Student: The target is molybdopterin-guanine dinucleotide biosynthesis protein B from Pseudomonadota, and the binder is an antibody Fv.

Target sequence: MNPPVVCFVGPSGSGKTTLLEKVVAILSNQGIKVATLKQTHHPVEWDTPGKDTFRMRRAGAAVTLLATPHATFLAQPAAAPQPLEALLPLLPPADLVLAEGFKSSPFPKLAVLRAAHPWNPGDLIHVVALACDLPPSDAPWRHLDINAPAAVAAWLQERLP

Starting design: VH: EVQLVESGGGLVQPGGSLRLSCAASGFTFSAYIMHWVRQAPGKGLEWVASIIVPSGKTSYADSVKGRFTISADTSKNTAYLQMNSLRAEDTAVYYCARPGENLRTRIYFLYWGQGTLVTVSS VL: DIQMTQSPSSLSASVGDRVTITCRASQSIIYFLAWYQQKPGKAPKLLIYSATDLQSGVPSRFSGSRSGTDFTLTISSLQPEDFATYYCQQLYSTPYTFGQGTKVEIK

Computed backbone of the complex, before any changes:
Amino acid sequence: MNPPVVCFVGPSGSGKTTLLEKVVAILSNQGIKVATLKQTHHPVEWDTPGKDTFRMRRAGAAVTLLATPHATFLAQPAAAPQPLEALLPLLPPADLVLAEGFKSSPFPKLAVLRAAHPWNPGDLIHVVALACDLPPSDAPWRHLDINAPAAVAAWLQERLP
Amino acid sequence: EVQLVESGGGLVQPGGSLRLSCAASGFTFSAYIMHWVRQAPGKGLEWVASIIVPSGKTSYADSVKGRFTISADTSKNTAYLQMNSLRAEDTAVYYCARPGENLRTRIYFLYWGQGTLVTVSS
Amino acid sequence: DIQMTQSPSSLSASVGDRVTITCRASQSIIYFLAWYQQKPGKAPKLLIYSATDLQSGVPSRFSGSRSGTDFTLTISSLQPEDFATYYCQQLYSTPYTFGQGTKVEIK
């Protein structure tokens, strides 16, 4: 059975990353296995230059895996942003997948909105809720308090099968 | 408790017009996408149109573009399909459909109305 | 546009038979595929969503599988109430195209 996927969407400065982090912590503390995805358009080097894994990737390794006593790190080079189809199989079994971004995907969206950074999620397909500080007066979706991540986590949990 | 009831079908001559209605109840109509699907007698299912009710954004099959208009009236919890310049090939049972409410089924056409028959004949 | 090629167009089977229906997408749709059952004079009924997930209230003899762009609906032991027409549909992008349908008839 495929886990449900929810995309947290909103512009830079909307607070979606902060909300997502707090929601993940709450759900994980309740024993829910949460996987996360994020797409960024900025180049990111997250490995330490000079380390063995960094050197192997620079030398052209097709994939590198670092196993530590506490974590496993997998790095797969890509020539371009990977489509969602390529990313989902990389996830271990999970009860829920929370993605940051992917607003154009068919997956359900939780739109994150602050009044200081207004935007209109109405054109997005499958918006299921609005997490906001000041709800728009005519928004049709369920309003969740962006400053109450426990309420957001509970709302998500109630809608799991 | 979720109910979709289509109405407005009937016999119409080629070049004529009809307006179909899909009356919705048991859910927050304004938060959903709504779909129209048709089935010609003895034939398969064909997606016709969709409307994202919150914004009114629409999409159409090429076979109906420019002739059919999907709309929604949130004060009446009703989706509409205005069909103009009707042709014999538009003869079909017309269904409205809605996605499921939970996160897994939200994309797929879970709820269907009973259908309303449109016959385009001289 | 994404074409959904469904096969066979019809089949004859006996109660207790294992029945397999296939659907191929013309491009990747990930797993955004539904299977529907339709009986004469009735609206379609959702059986399988997300290629493999069984809708609530649907008997466990129905199952779905995916291999790339190839999708399969299986009825493990056909029952009298399963004689119907079956459709696949992709929900990845508009137009939300259906397969041509497979009529399952009693032998």

Where is the site?

Tutor: Mostly on loops, around the target's N-terminus, P106 to P108, G122 to V128 and P140, with helical E85 to one side. Binder residues carry HC or LC for heavy or light chain, numbered sequentially along each; all others are the target's. Every structure and binding effect here is computed, not measured.

Student: Up, down or flat: how does HC N to Q at position 102 affect predicted binding?

Tutor: Down, sharply. HC N102, in CDR-H3, only grazes R159, yet the mutant cannot be placed reliably. So light a contact doesn't explain the loss.

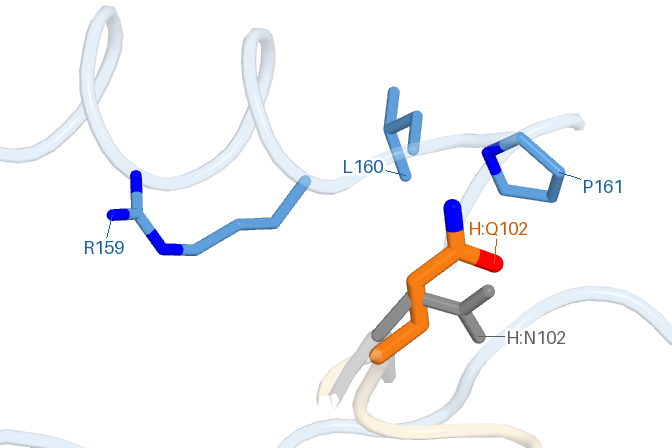
HC N to Q at 102 near target R159 and P161, overlaid on the earlier pose, with the old side chain gray, the new orange and target residues blue. In every panel, a dashed line is a polar contact in that particular model; the text follows the consensus of the predictions, so the two can differ.

Student: Do HC R to F at 104 and I to K at 107 leave affinity intact?

Tutor: No, predicted affinity drops steeply. HC R104 lies against M1, P4 and P161 and hydrogen-bonds to the N2 backbone, while HC I107 meets P106. The mutant has no dependable pose, and either swap could be responsible.

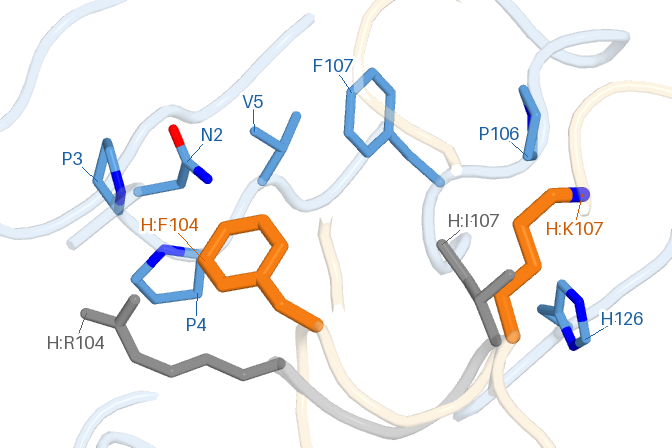
HC R to F at 104 and I to K at 107, overlaid on the earlier pose near target N2, P4 and P106.

Student: If the best design so far acquires HC L to M at 103 and LC D to Q at 53, which way does binding move?

Tutor: Far downward, most likely. HC L103 sits among V6, P108, V128 and R159, a largely nonpolar patch suited to leucine. LC D53, in CDR-L2, touches M1. With no trustworthy pose for the mutant, the swaps can't be separated.

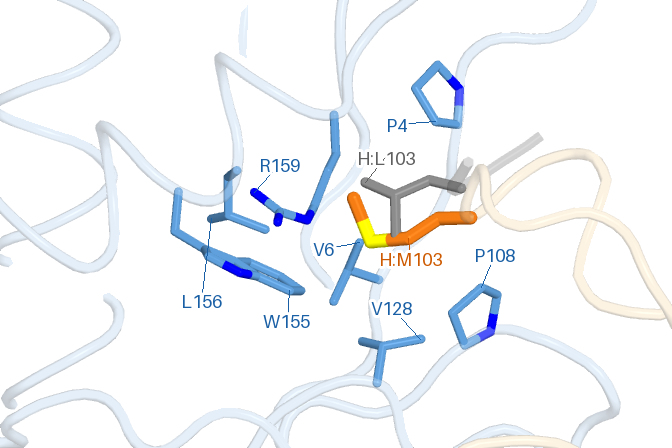
HC L to M at 103, overlaid on the earlier pose near target V6, P108, V128 and R159.

Student: What is your estimate for HC A to P at 31: does it strengthen, weaken or preserve binding?

Tutor: Weakens it greatly, by this estimate. HC A31 brushes V127, P140 and W141; proline brushes only P140. The pose shifts, and despite new contacts elsewhere, HC I52 loses I125 and HC L103 and HC R106 lose P108. Proline's constrained backbone may reshape CDR-H1.

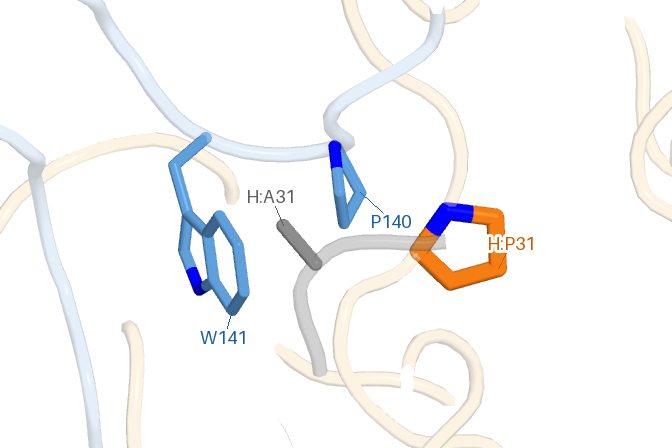
HC A to P at 31 beside target P140 and W141.

Student: Up, down or flat for HC S to G at 30 with P to V at 54?

Tutor: Up, in the prediction, so both carry forward. HC position 30 skims P140 either way. In CDR-H2, valine keeps proline's contacts with P140 and W141 and adds G122. Its branched nonpolar side chain plausibly fits better, though neither swap is tested alone.

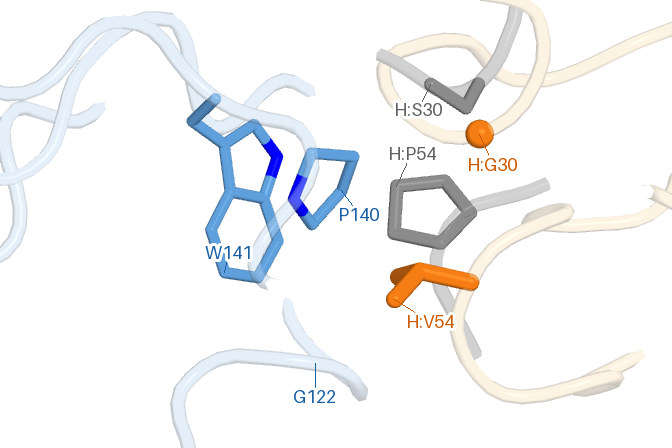
HC S to G at 30 and P to V at 54 near target G122, P140 and W141.

Student: Does LC Y to Q at 31 leave affinity intact?

Tutor: Predicted affinity actually increases, and this swap stays. In CDR-L1, tyrosine touches N2 and F107, glutamine only F107. HC L103 gains P4, LC I30 gains L84, and LC S28 replaces LC Y92 in hydrogen-bonding to E85. A slimmer side chain may let the neighbours settle.

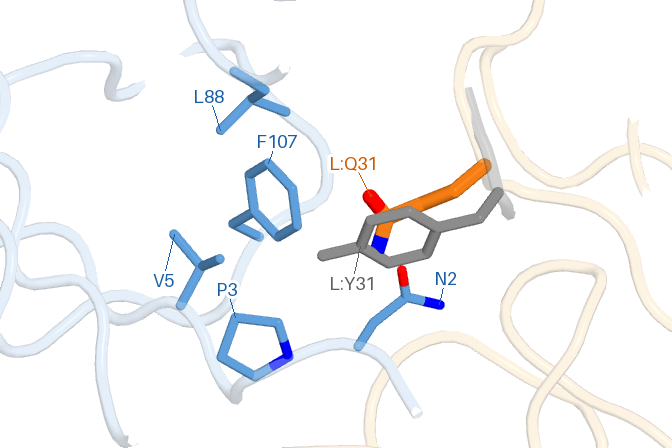
LC Y to Q at 31 near target N2 and F107.

Student: Suppose the best design so far takes HC I to K at 107 alone. Where does binding go?

Tutor: Steeply downward, most likely. Isoleucine rests against P106 and H126, and with lysine no credible pose emerges. A charge probably suits this ring-lined spot poorly. That could account for the earlier pairing's loss, leaving phenylalanine at HC 104 unjudged.

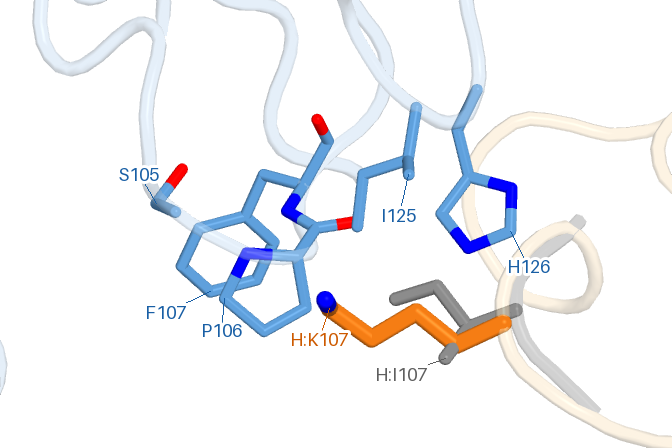
HC I to K at 107, overlaid on the earlier pose near target P106 and H126.

Student: Would you expect LC I to Y at 30 to strengthen, weaken or preserve binding?

Tutor: Strengthen it, by this estimate, so it carries forward. Isoleucine touches L84 and E85; tyrosine covers E85 and A86. LC Y92 regains its E85 hydrogen bond as LC S28 loses its own. LC F32 reaches E85 and HC I107 reaches F107, though HC L103 loses V128. The broad ring seems to suit this helix surface.

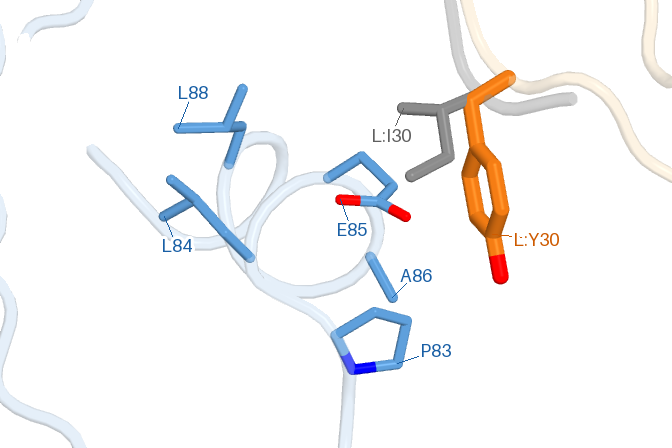
LC I to Y at 30 near target L84, E85 and A86.

Student: Up, down or flat for HC S to G at 55 with R to S at 104?

Tutor: Flat, as modelled, so neither is kept. Glycine loses serine's hydrogen bond to D123 but still bonds to G122, backbone to backbone. Serine at HC 104 gives up M1 through P4, retaining P161. New contacts, including a backbone bond between HC L103 and R159, may compensate.

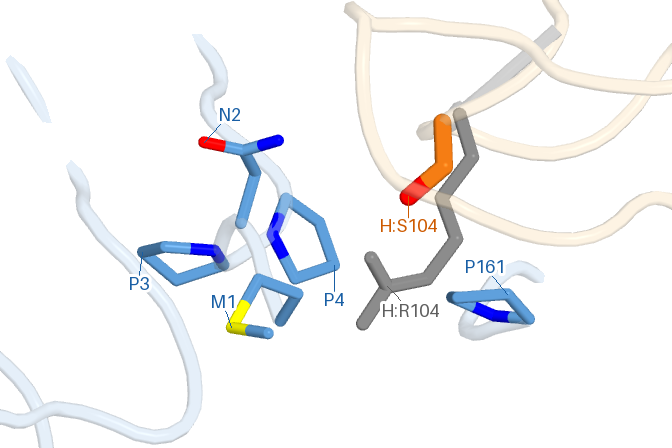
HC R to S at 104 near target M1 through P4 and P161.

Student: Is affinity intact after HC I to Q at 52?

Tutor: No, it is predicted to fall a long way. Isoleucine only skims G122 through I125. Glutamine hydrogen-bonds to the G122 and L124 backbone, but HC S55 loses its bonds to G122 and D123, and HC V54 loses G122. The new bonds apparently disturb a better CDR-H2 arrangement.

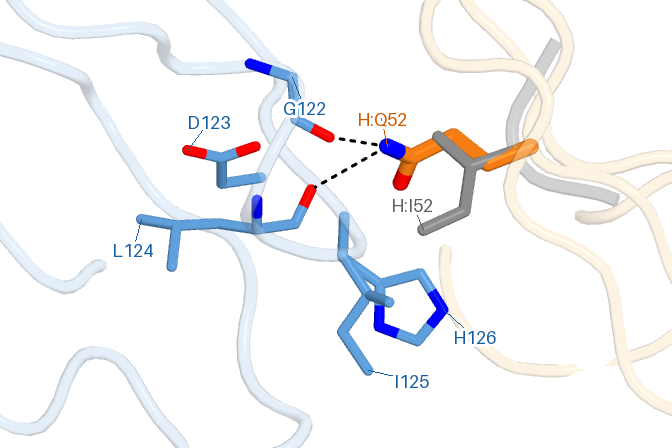
HC I to Q at 52 beside target G122 through I125.

Student: If the best design so far acquires HC R to F at 106 and LC Q to F at 31, which way does binding move?

Tutor: Downward, most likely. Phenylalanine at HC 106 keeps H126 and V128 but loses P108 and arginine's hydrogen bond to the V127 backbone, which its ring cannot make. LC F31 adds N2 and L88 to F107, while LC T52 and LC D53 each lose a hydrogen bond to N2. Either swap may contribute.

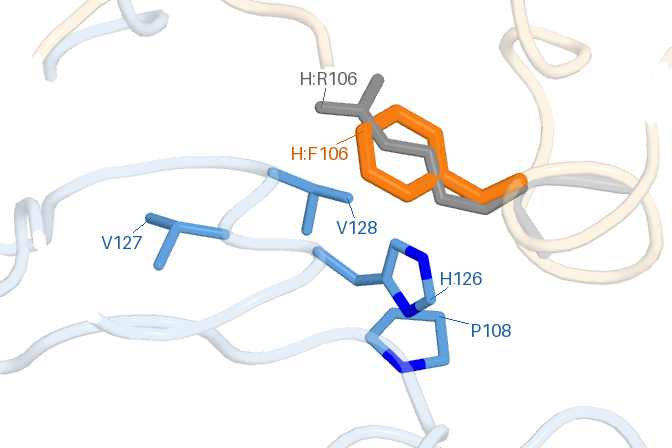
HC R to F at 106 near target P108, H126, V127 and V128.

Student: Your estimate for LC Y to I at 30 with Y to S at 92?

Tutor: Much weaker binding, by this estimate. Isoleucine keeps E85 but loses A86, undoing an earlier gain. In CDR-L3, LC Y92 hydrogen-bonds to E85 and lies against it and P106; serine merely brushes P106, probably too short to bridge them.

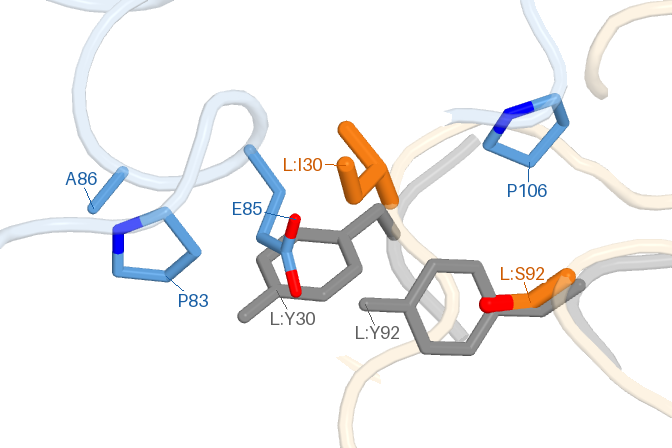
LC Y to I at 30 and Y to S at 92 near target E85, A86 and P106.

Student: Up, down or flat for LC Y to M at 92?

Tutor: Down, by a large predicted margin. Methionine hardly reaches E85 or P106 and has no hydroxyl for the hydrogen bond. This isolated swap suggests that tyrosine's ring, hydroxyl or both matter here.

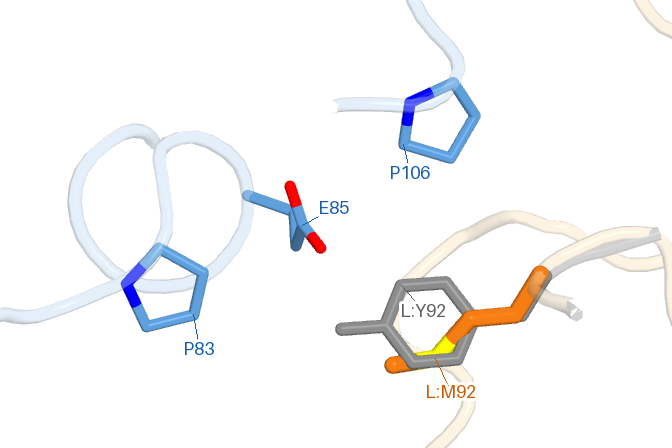
LC Y to M at 92 near target E85 and P106.

Student: Do HC I to V at 107 and LC Q to L at 31 leave affinity intact?

Tutor: Yes, predicted affinity is about the same, and neither is kept. Valine only grazes P106 and H126, where isoleucine rests on P106 and F107. Leucine trades glutamine's F107 contact for N2. Both may be tolerated, or their effects may cancel.

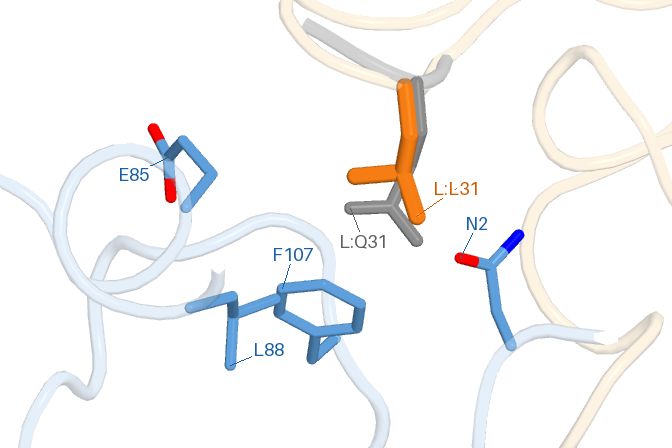
LC Q to L at 31 near target N2 and F107.

Student: Suppose the best design so far takes HC I to L at 107 and LC F to R at 32. Where does binding go?

Tutor: Far downward, most likely. Both original residues contact P106 and F107, and LC F32 also meets E85. The mutant can't be positioned with confidence. Charge against those nonpolar rings is a plausible cause, but leucine's different branching could matter too.

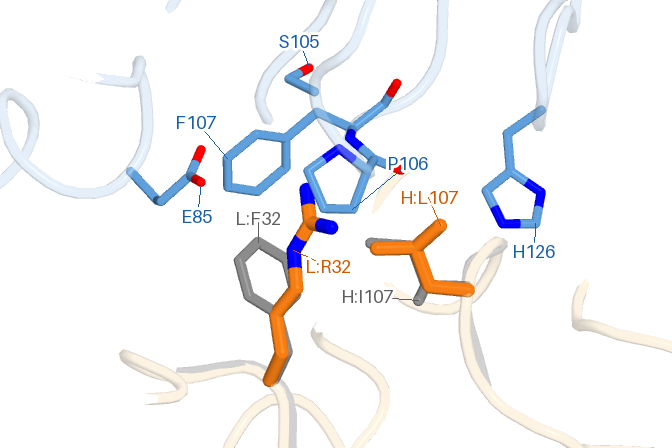
LC F to R at 32 and HC I to L at 107, overlaid on the earlier pose near target E85, P106 and F107.

Student: Would LC S to R at 50 with D to S at 53 strengthen, weaken or preserve binding?

Tutor: Weaken it greatly, by this estimate. LC S50 hydrogen-bonds to N2 through its backbone, and LC D53 touches M1 and bonds to N2's backbone and side chain. No reliable pose remains. Arginine may crowd this network, or serine may fall short of it.

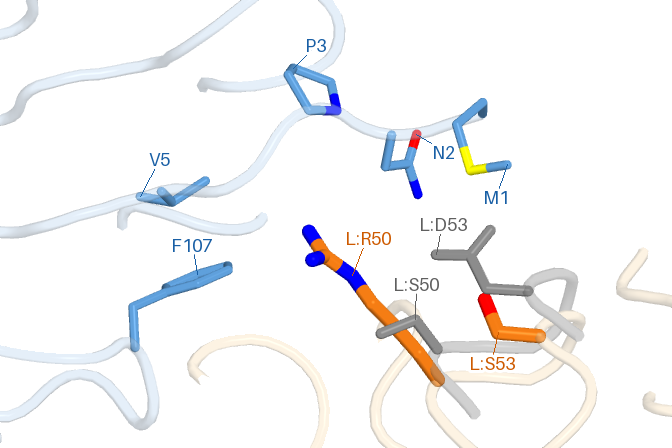
LC S to R at 50 and D to S at 53, overlaid on the earlier pose near target M1 and N2.

Student: Up, down or flat for HC A to F at 31 with L to F at 103?

Tutor: Down, heavily, in the prediction. HC F31 adds W141 to alanine's P140, and HC F103 adds V128, W155 and L156 to leucine's contacts. However, HC T28 loses P140, HC R106 loses P108 and HC I107 loses F107. One or both rings may wedge their neighbours away.

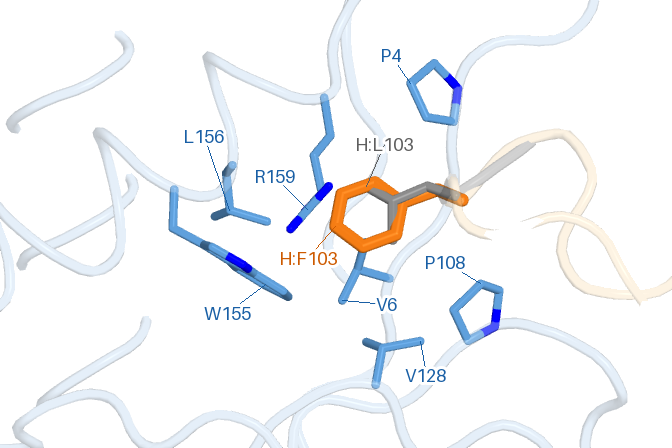
HC L to F at 103 near target P108, V128, W155 and L156.

Student: Which design is best overall?

Tutor: The one combining HC S to G at 30, HC P to V at 54, LC Y to Q at 31 and LC I to Y at 30. Its predicted binding is far better than the start's, with a confidently modelled interface.

Final design: VH: EVQLVESGGGLVQPGGSLRLSCAASGFTFGAYIMHWVRQAPGKGLEWVASIIVVSGKTSYADSVKGRFTISADTSKNTAYLQMNSLRAEDTAVYYCARPGENLRTRIYFLYWGQGTLVTVSS VL: DIQMTQSPSSLSASVGDRVTITCRASQSIYQFLAWYQQKPGKAPKLLIYSATDLQSGVPSRFSGSRSGTDFTLTISSLQPEDFATYYCQQLYSTPYTFGQGTKVEIK

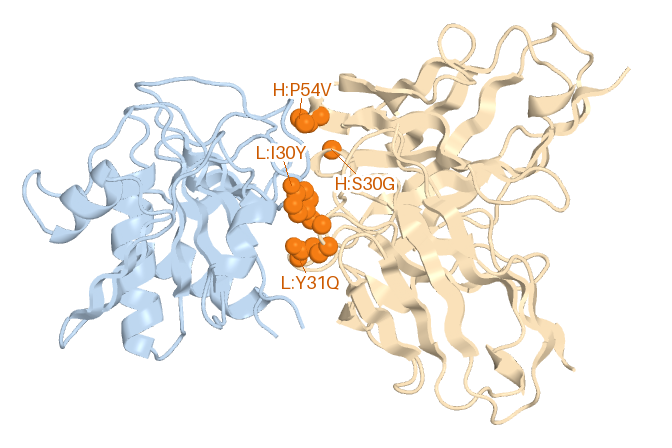
The final complex, target pale blue and binder pale orange, with side chains that differ from the start as orange spheres.

Student: What does this target want from a binder?

Tutor: The predictions favor tyrosines at LC 30 and LC 92 around E85, with slim glutamine at LC 31. Against P106 and F107, they favor uncharged, nonpolar side chains, namely LC F32 and HC I107. The best design also keeps HC L103 in the V6 and P108 patch, HC R106 bonded to the V127 backbone, HC V54 by P140 and W141, and small polar CDR-L2 residues around N2, though those positions change only in paired swaps. HC 55 and HC 104 look more forgiving.

The predictions disfavor lysine at HC 107, proline at HC 31, glutamine at HC 52 or HC 102, and replacing LC Y92. They also caution against extra bulk or hydrogen bonds that cost the neighbouring residues their contacts.